Interviewer: Our binder, a nanobody, covers a largely helical surface of a CGNR zinc finger domain-containing protein from Actinomycetes, along with neighbouring strands and loops.

The target sequence is: MSDIELGKSWTLADPQLAVALLSTLRLRDGELVDELADRDSVTRWLDEVLADRRRGAVARRDLVALRELLRNLLTEVVDGVALSPAVIATVNEVAARAPVTLVARVMRDGEVEVQATSKSTASDSVLAQLARSALSLLAAPDRDQLGLCRAPGCILFFLKHHPKQQWCSPGCGNRARVARHHSRHSRS

The starting nanobody is: QVQLVESGGGLVQAGGSLRLSCAASGRTVDGAPMGWFRQAPGKEREFVAVVGYFGKYKDYAHSVKGRFTISRDNAKNTVYLQMNSLKPEDTAVYYCAVSYYNYGYRKYTYWGQGTQVTVSS

Predicted structure:
């Protein structure tokens, strides 16, 4: 009775949020480039990705730690290997920091609005939303949409537009085909 | 690259206590669980304890449950093992460990050099 079933996409989270967080770390010319390099970069990223008007400061270290935690988890998911209990338990704990409830309000024009709310801090709400986004990708059918681009020079996760998509972009696909051709011709 | 340095080992009488520390350096420990393992002479290395990144998830080998407590302090990049009610069978080299995926998607486990714990009767 006390549990609210959260089956709608906004409550189970948008899987794009986890992918967006993981996309903040990229390879460029063999070097890691981190878009979450400082407090200002974190603030800009949150403004772009989350439509949350009342967000407090999210500690960079916590956001980066969550990104790496989610990378570990989602790599295991894509590879179809046994999931680490310590990683899963930690992601579950973060997701639980900001429980969501539904609240109905009667607006001035008499219309009823229903919204999801949380009593948690803005920081915990952001982290919990990101953690839930990743959890939504653990089970079918959404799991089957998760891809990991292994093209040379790429480390990005992506959501597949069709079941057989292997690369996050056409550019990465081309680099992979060129690399395979070069590797075959380098074996004399 | 991760470097792990254990300390706090030594000789202690049965029933005594020791606190092991493991200082980590390297950017790959953020988000990662950390653990303790031990190896007695002539035996295989065995799991002792693990703690999740935020310090809440903890798990222990059955043989140490109730006597050992794992904790971590992320501000110091340090994991601890409080060992109470020590027994001669706890005598071993204790190793700190962390595992993470690198960007070639291979899981690596990094180990410290170990610290000797000897429990005399």
């Amino acid at each position: 009775m006390s549990d609210i079933e959260l089956g709608k996409s906004w409550t189970l989270a948008d899987p794009q949020l986890a992918v967006a967080l993981l996309s903040t770390l990229r390879l460029r010319d063999g070097e890691l480039v981190d878009e979450l390099a400082d407090r200002d970069s974190v603030t800009r990223w949150l403004d772009e990705v989350l439509a949350d008007r009342r967000r407090g400061a999210v500690a960079r270290r916590d956001l980066v730690a969550l990104r790496e935690l989610l990378r570990n988890l989602l790599t295991e998911v894509v590879d179809g290997v046994a999931l680490s209990p310590a990683v899963i338990a930690t992601v579950n704990e973060v997701a639980a920091r900001a429980p969501v409830t539904l609240v109905a309000r009667v607006m001035r024009d008499g219309e009823v609005e229903v919204q999801a709310t949380s009593k948690s801090t803005a920081s915990d709400s952001v982290l919990a939303q990101l953690a839930r986004s990743a959890l939504s990708l653990l089970a079918a059918p959404d799991r089957d949409q998760l891809g990991l681009c292994r093209a040379p020079g790429c480390i990005l996760f992506f959501l597949k537009h069709h079941p057989k998509q292997q690369w996050c972009s056409p550019g990465c696909g081309n680099r992979a085909r060129v690399a395979r051709h070069h590797s075959r011709h380098s074996r004399s | 690259q991760v470097q792990l340095v254990e300390s706090g080992g030594g000789l202690v009488q049965a029933g005594g206590s020791l606190r092991l520390s493991c200082a980590a350096s390297g950017r790959t420990v953020d988000g990662a669980p950390m653990g303790w393992f031990r190896q007695a002479p002539g035996k295989e290395r065995e799991f002792v304890a693990v703690v999740g990144y935020f310090g809440k998830y903890k798990d222990y080998a059955h043989s140490v449950k109730g006597r050992f407590t794992i904790s971590r302090d992320n501000a110091k990049n340090t994991v601890y093992l409080q060992m109470n009610s020590l027994k001669p069978e706890d005598t071993a080299v204790y190793y700190c460990a962390v595992s993470y995926y690198n960007y070639g998607y291979r899981k690596y486990t990094y180990w410290g050099q170990g610290t000797q714990v000897t429990v005399s009767s």

How should we read what follows?

Designer: Every structure and binding effect here is computed, not measured. Numbering runs sequentially along each chain rather than by an antibody scheme. Each step changes the nanobody and is compared with the incumbent, the best design so far.

Interviewer: Would P33A+Y103R+Y105R outcompete the starting design?

Designer: No, it is predicted to lose badly. P33 in CDR1 rests on target A86 and V87. In CDR3, Y103 lies against target L25, L32, R71 and I155, and Y105 against L148, R150 and I155. The variant has no reliable pose, perhaps because charges replace rings on partly hydrophobic surfaces.

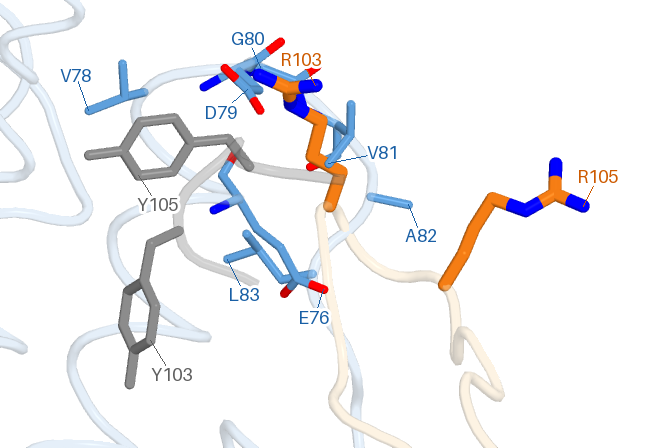
Y103R and Y105R are overlaid on the incumbent's pose near target E76 and V81, with old side chains gray, new ones orange and target residues blue. Each close-up shows one of several predicted models, with close polar atoms joined by dashes; some don't hold up in repeat predictions, and the text doesn't count them.

Interviewer: Is binding preserved with Y53H+F54W?

Designer: No, predicted binding falls sharply. These CDR2 rings cover the target's helices, Y53 at A65 and F54 at T90 and V94. No dependable placement emerges, and either change could be responsible.

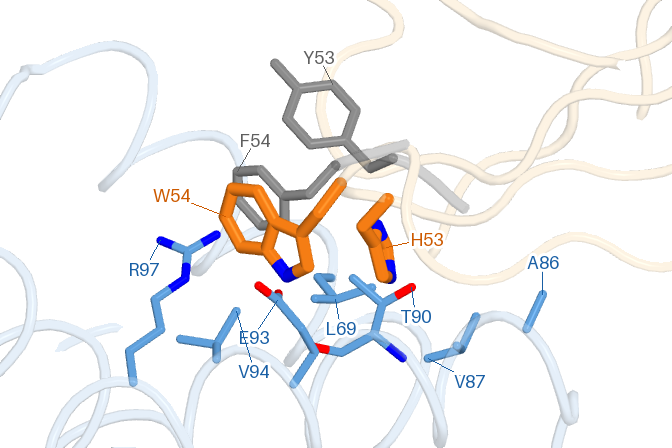
Y53H and F54W are overlaid on the incumbent's pose near target T90 and V94.

Interviewer: Would swapping to F54I+Y57A improve our hit?

Designer: No, it is a large predicted setback. Y57, also in CDR2, covers target P85, A86 and A89. Shrinking both rings probably removes too much packing, though the variant's position is too uncertain to tell.

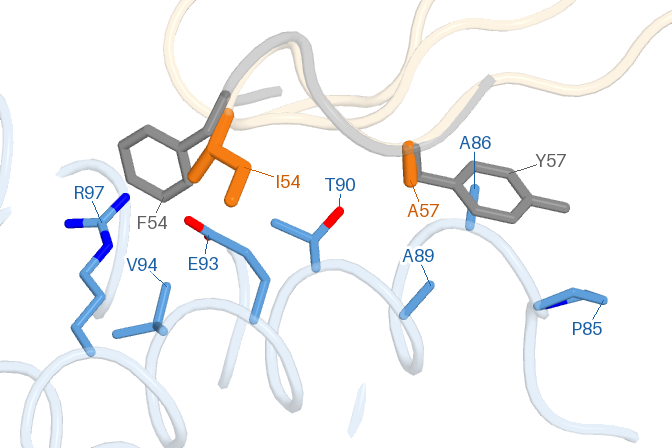
F54I and Y57A are overlaid on the incumbent's pose near target A86, A89 and T90.

Interviewer: Which binds more tightly, D30S+Y57F+K107Y or the incumbent?

Designer: The incumbent, by a wide predicted margin. Two salt bridges disappear: CDR1's D30 with target R61, and CDR3's K107 with target E76. S30 only grazes the helix, Y107 finds no stable partner, and F57 keeps target A86 and A89 but loses P85. Framework N74 and N77 also lose their hydrogen bonds to target R61, and the binder's Y101 slips off target N72. The charge pairs may anchor the wider interface.

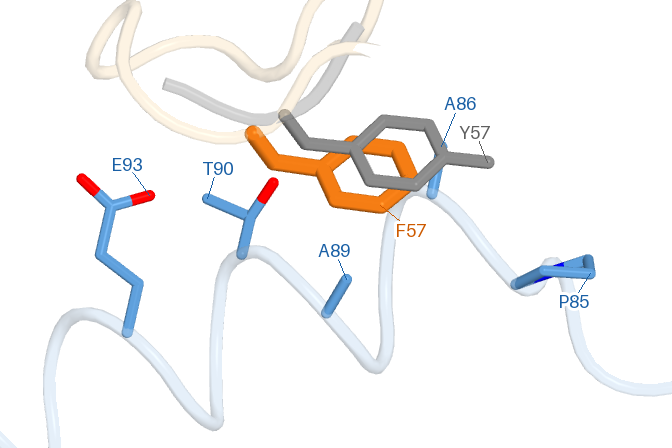
Y57F is shown with target P85, A86 and A89.

Interviewer: Is F54Q+Y103E+G104E an improvement or a regression?

Designer: A severe regression in the predictions, with no settled pose. G104 in CDR3 has no steady contact to lose, but polar groups replace two packing rings. Glutamate probably suits target L25, L32 and I155 poorly.

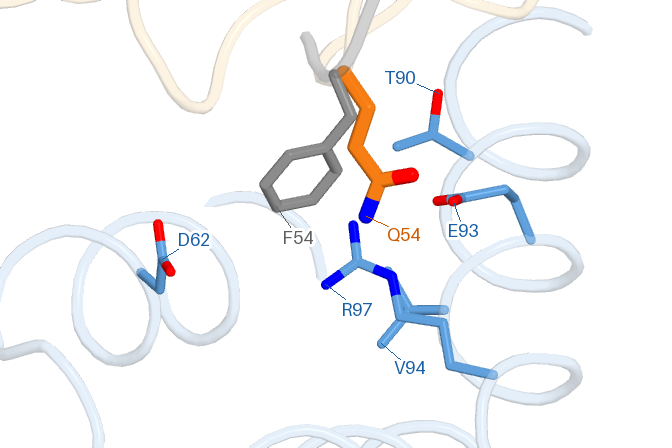
F54Q is overlaid on the incumbent's pose near target T90 and V94.

Interviewer: Would D30F+Y101N count as affinity-maturing?

Designer: No, it greatly erodes predicted affinity. Phenylalanine cannot form a salt bridge with target R61, and asparagine is small for replacing Y101, the CDR3 ring lying across target N72, T75 and E76. Either loss might explain the unresolved pose.

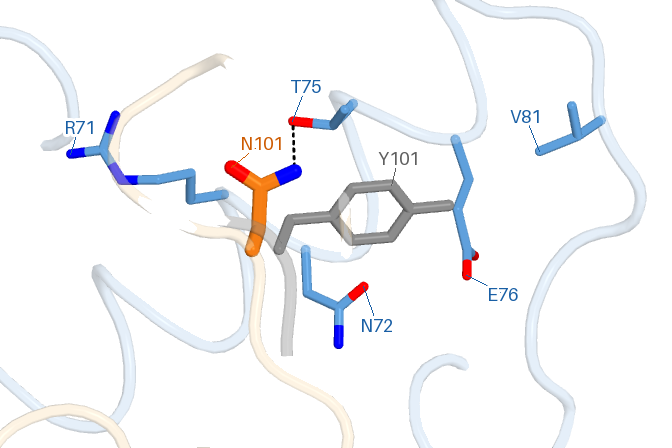
Y101N is shown with target N72, T75 and E76.

Interviewer: Would P33Q+G52Y+F54Y outcompete the incumbent?

Designer: No, it is expected to fall far behind, without a trustworthy pose. G52 in CDR2 just brushes target T90, so a ring there may crowd the interface. The other changes bring polar groups toward target V87 and V94.

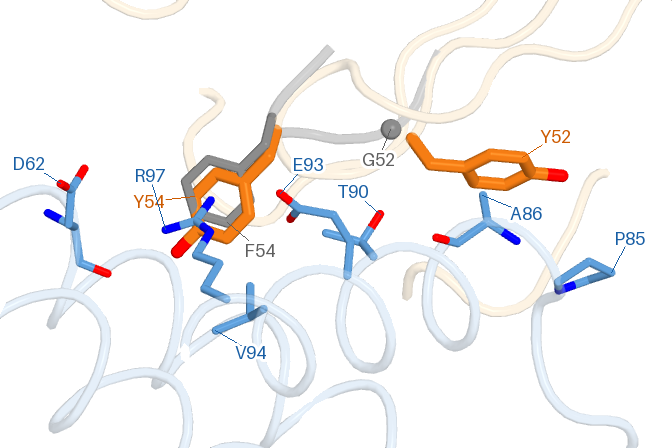
G52Y and F54Y are overlaid on the incumbent's pose near target A86, T90 and V94.

Interviewer: Does binding survive D30T+P33L+Y57F?

Designer: It is heavily reduced in the prediction, and no clear arrangement emerges. Threonine gives up the charge facing target R61, leucine lacks the backbone constraint of proline beside target A86 and V87, and the binder's Y57 loses its hydroxyl. Their effects cannot be separated.

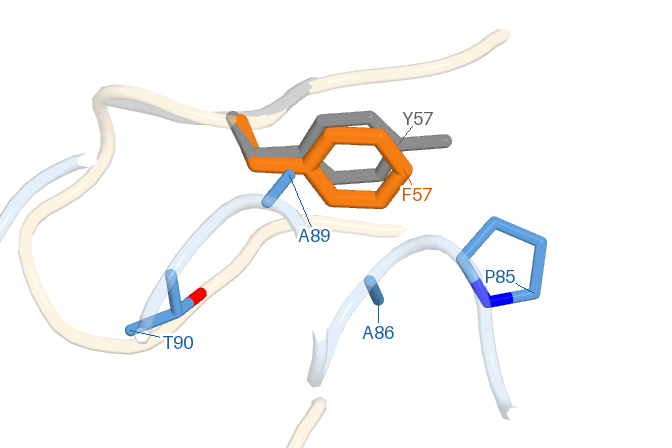
Y57F is overlaid on the incumbent's pose near target P85, A86 and A89.

Interviewer: Would moving to G52D+Y101F+Y105R improve our hit?

Designer: No, that is a major predicted setback, with no convincing pose. Aspartate may be hard to bury beside target T90. Y101F removes only a hydroxyl, while Y105R replaces a tyrosine that both packs and hydrogen-bonds to the backbone of target I155. The starting design remains the incumbent.

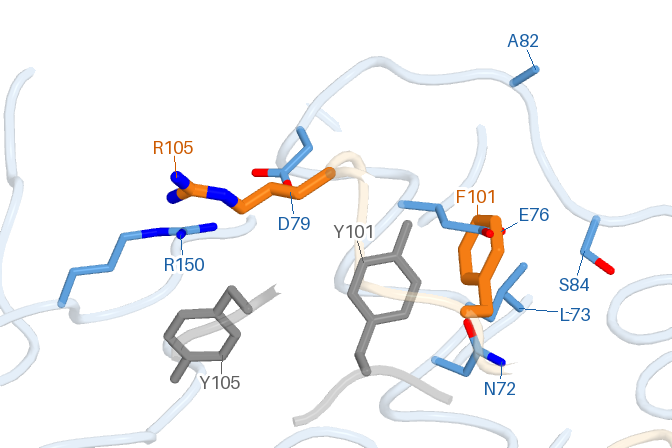
Y101F and Y105R are overlaid on the incumbent's pose near target N72, E76 and R150.

Interviewer: Compare F54W+K56G+Y105R with the incumbent. Which binds more tightly?

Designer: The variant is predicted to, and becomes the incumbent. W54 keeps target T90 and V94, reaches A65, L66, L69 and R97, and hydrogen-bonds to D62. Its larger ring appears to span two helices. In CDR2, K56's packing against target E93 gives way to a backbone hydrogen bond from G56. R105 trades tyrosine's contacts for a hydrogen bond to the backbone of target C154. Both F54W and Y105R appeared in earlier losing variants, so accompanying changes evidently matter.

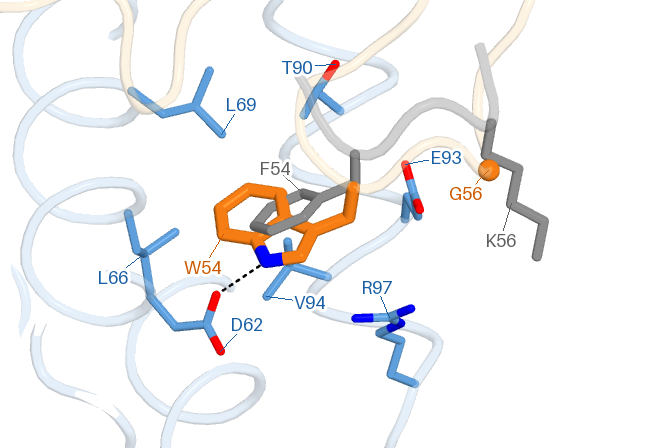
F54W and K56G are shown with target D62, L66, L69, E93 and V94.

Interviewer: Is W54F+G56K+Y100I a gain or a regression?

Designer: A predicted regression. F54 retreats to target T90 and V94, K56 returns to packing on target E93, and the binder's Y57 loses a backbone hydrogen bond to that glutamate. CDR3 position 100 only skims target N72 either way. This suggests that W54 and G56 contribute, without distinguishing between them.

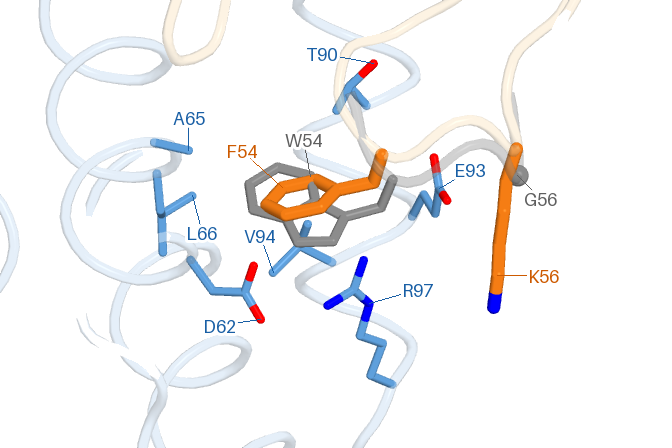
W54F and G56K are shown with target D62, T90, E93 and V94.

Interviewer: Would W54N+Y101L mature affinity?

Designer: No, predicted affinity drops steeply, and the pose is undetermined. Asparagine is probably too small and polar for tryptophan's place against target L66, L69 and V94. Leucine also lacks the flat face that Y101 presents to target T75 and E76.

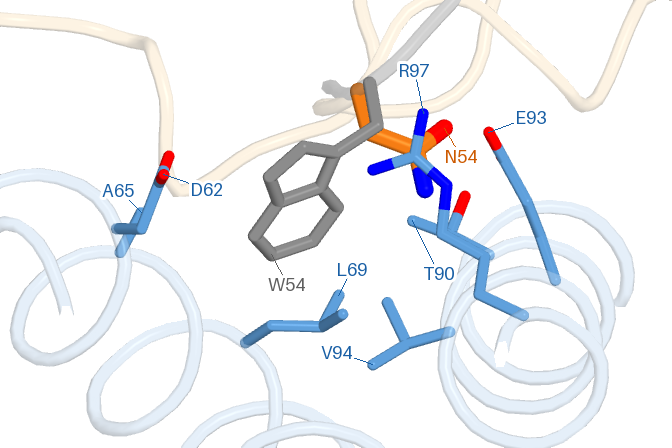
W54N is overlaid on the incumbent's pose near target D62, L69 and V94.

Interviewer: Would S99E+Y100M outcompete the incumbent?

Designer: Yes, it is predicted to, and both changes carry forward. Both CDR3 positions had only glanced off target N72; E99 still does, and M100 makes no lasting contact. W54 actually loses target D62 and L69, and Y57 its backbone bond to target E93. The contacts do not explain this gain.

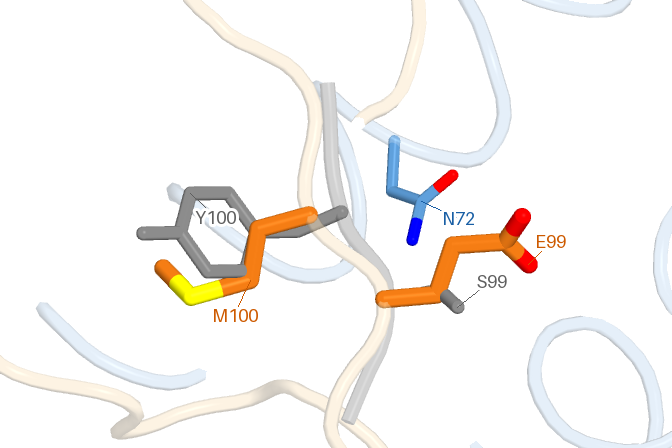
S99E and Y100M are shown with target N72.

Interviewer: Is binding preserved with P33H+W54Q+K107E?

Designer: No, modelled binding is far weaker, with no credible pose. The variant gives up proline's fit on target A86 and V87 and tryptophan's broad packing. It also turns the lysine paired with target E76 into a like charge, which plausibly repels.

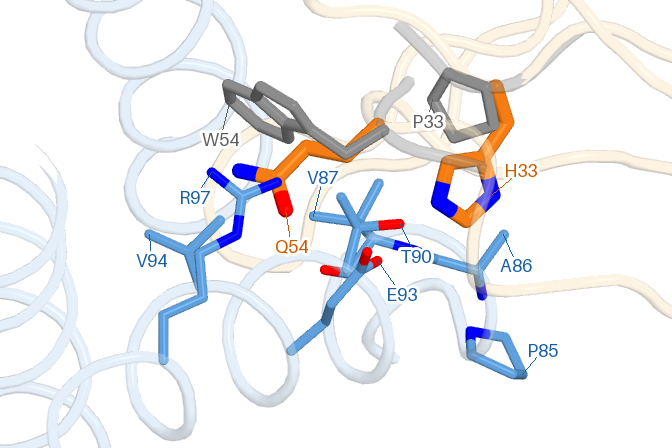
P33H and W54Q are overlaid on the incumbent's pose near target A86, V87 and V94.

Interviewer: Would swapping to Y53F+M100V+G104D improve our hit?

Designer: Yes, it is a predicted improvement and the new incumbent. F53 rests on target A65 as tyrosine did, so the hydroxyl seems dispensable. V100 lightly touches target N72, and D104 loses glycine's faint contact with target R150. Meanwhile W54 regains target D62 and L69, and Y57 its bond to target E93. The benefit may be indirect, and no single change can be credited.

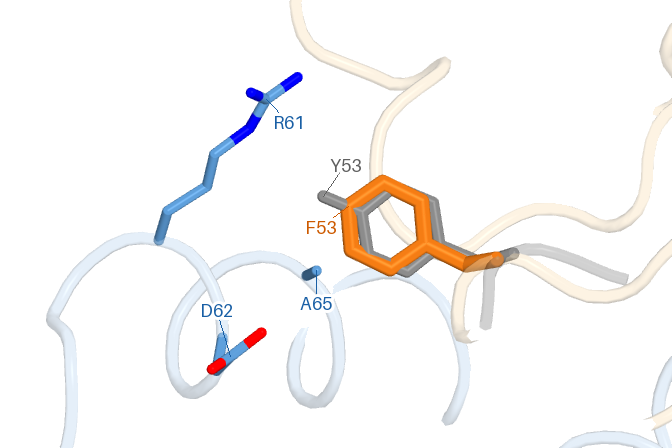
Y53F is shown with target R61, D62 and A65.

Interviewer: Which binds more tightly, P33R+Y101W+R105Q or the incumbent?

Designer: The incumbent is predicted to, by far; the variant cannot be placed reliably. Arginine may crowd target A86 and V87. Tryptophan could disturb the binder's backbone hydrogen bonds from position 101 to target R71 and N72. Glutamine removes a like charge near target R150, but risks R105's packing on target L148 and R150 and its bonds to the backbone of C149 and C154.

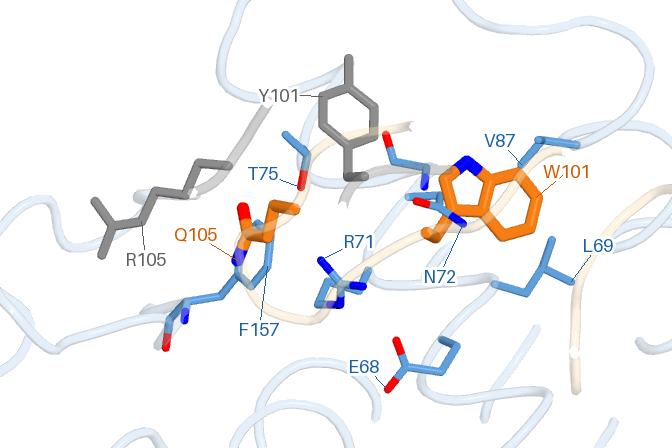
Y101W and R105Q are overlaid on the incumbent's pose near target R71, N72 and T75.

Interviewer: Which design is best overall?

Designer: The one carrying Y53F+F54W+K56G+S99E+Y100V+G104D+Y105R. It is predicted to bind far better than the start, with a confidently modelled interface.

Its sequence is: QVQLVESGGGLVQAGGSLRLSCAASGRTVDGAPMGWFRQAPGKEREFVAVVGFWGGYKDYAHSVKGRFTISRDNAKNTVYLQMNSLKPEDTAVYYCAVEVYNYDRRKYTYWGQGTQVTVSS

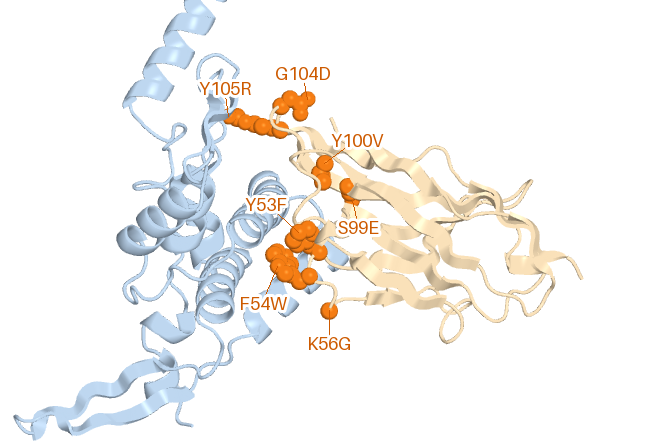
The final complex shows the target in pale blue and the binder in pale orange, with side chains that differ from the start as orange spheres.

Interviewer: What does this target want from a binder?

Designer: The predictions favor a large aromatic, W54, spanning target L66, L69, T90 and V94 and hydrogen-bonding to D62. Beside it, they favor G56 and Y57 offering backbone bonds to target E93, with F53 on target A65. In CDR3, they favor Y101 along target N72, T75 and E76, Y103 on the patch of L25, L32 and I155, and R105 reaching the backbone of C149 and C154. They also retain two salt bridges, D30 to target R61 and K107 to target E76, with framework N74 and N77 supporting R61.

They disfavor combinations that break those charge pairs, replace the binder's P33 or Y101, enlarge G52, put a charge at 103, or make 54 small or polar. Binder positions 99, 100 and 104 make little contact and appear more tolerant. Because every step combines changes, each single-residue preference remains an inference.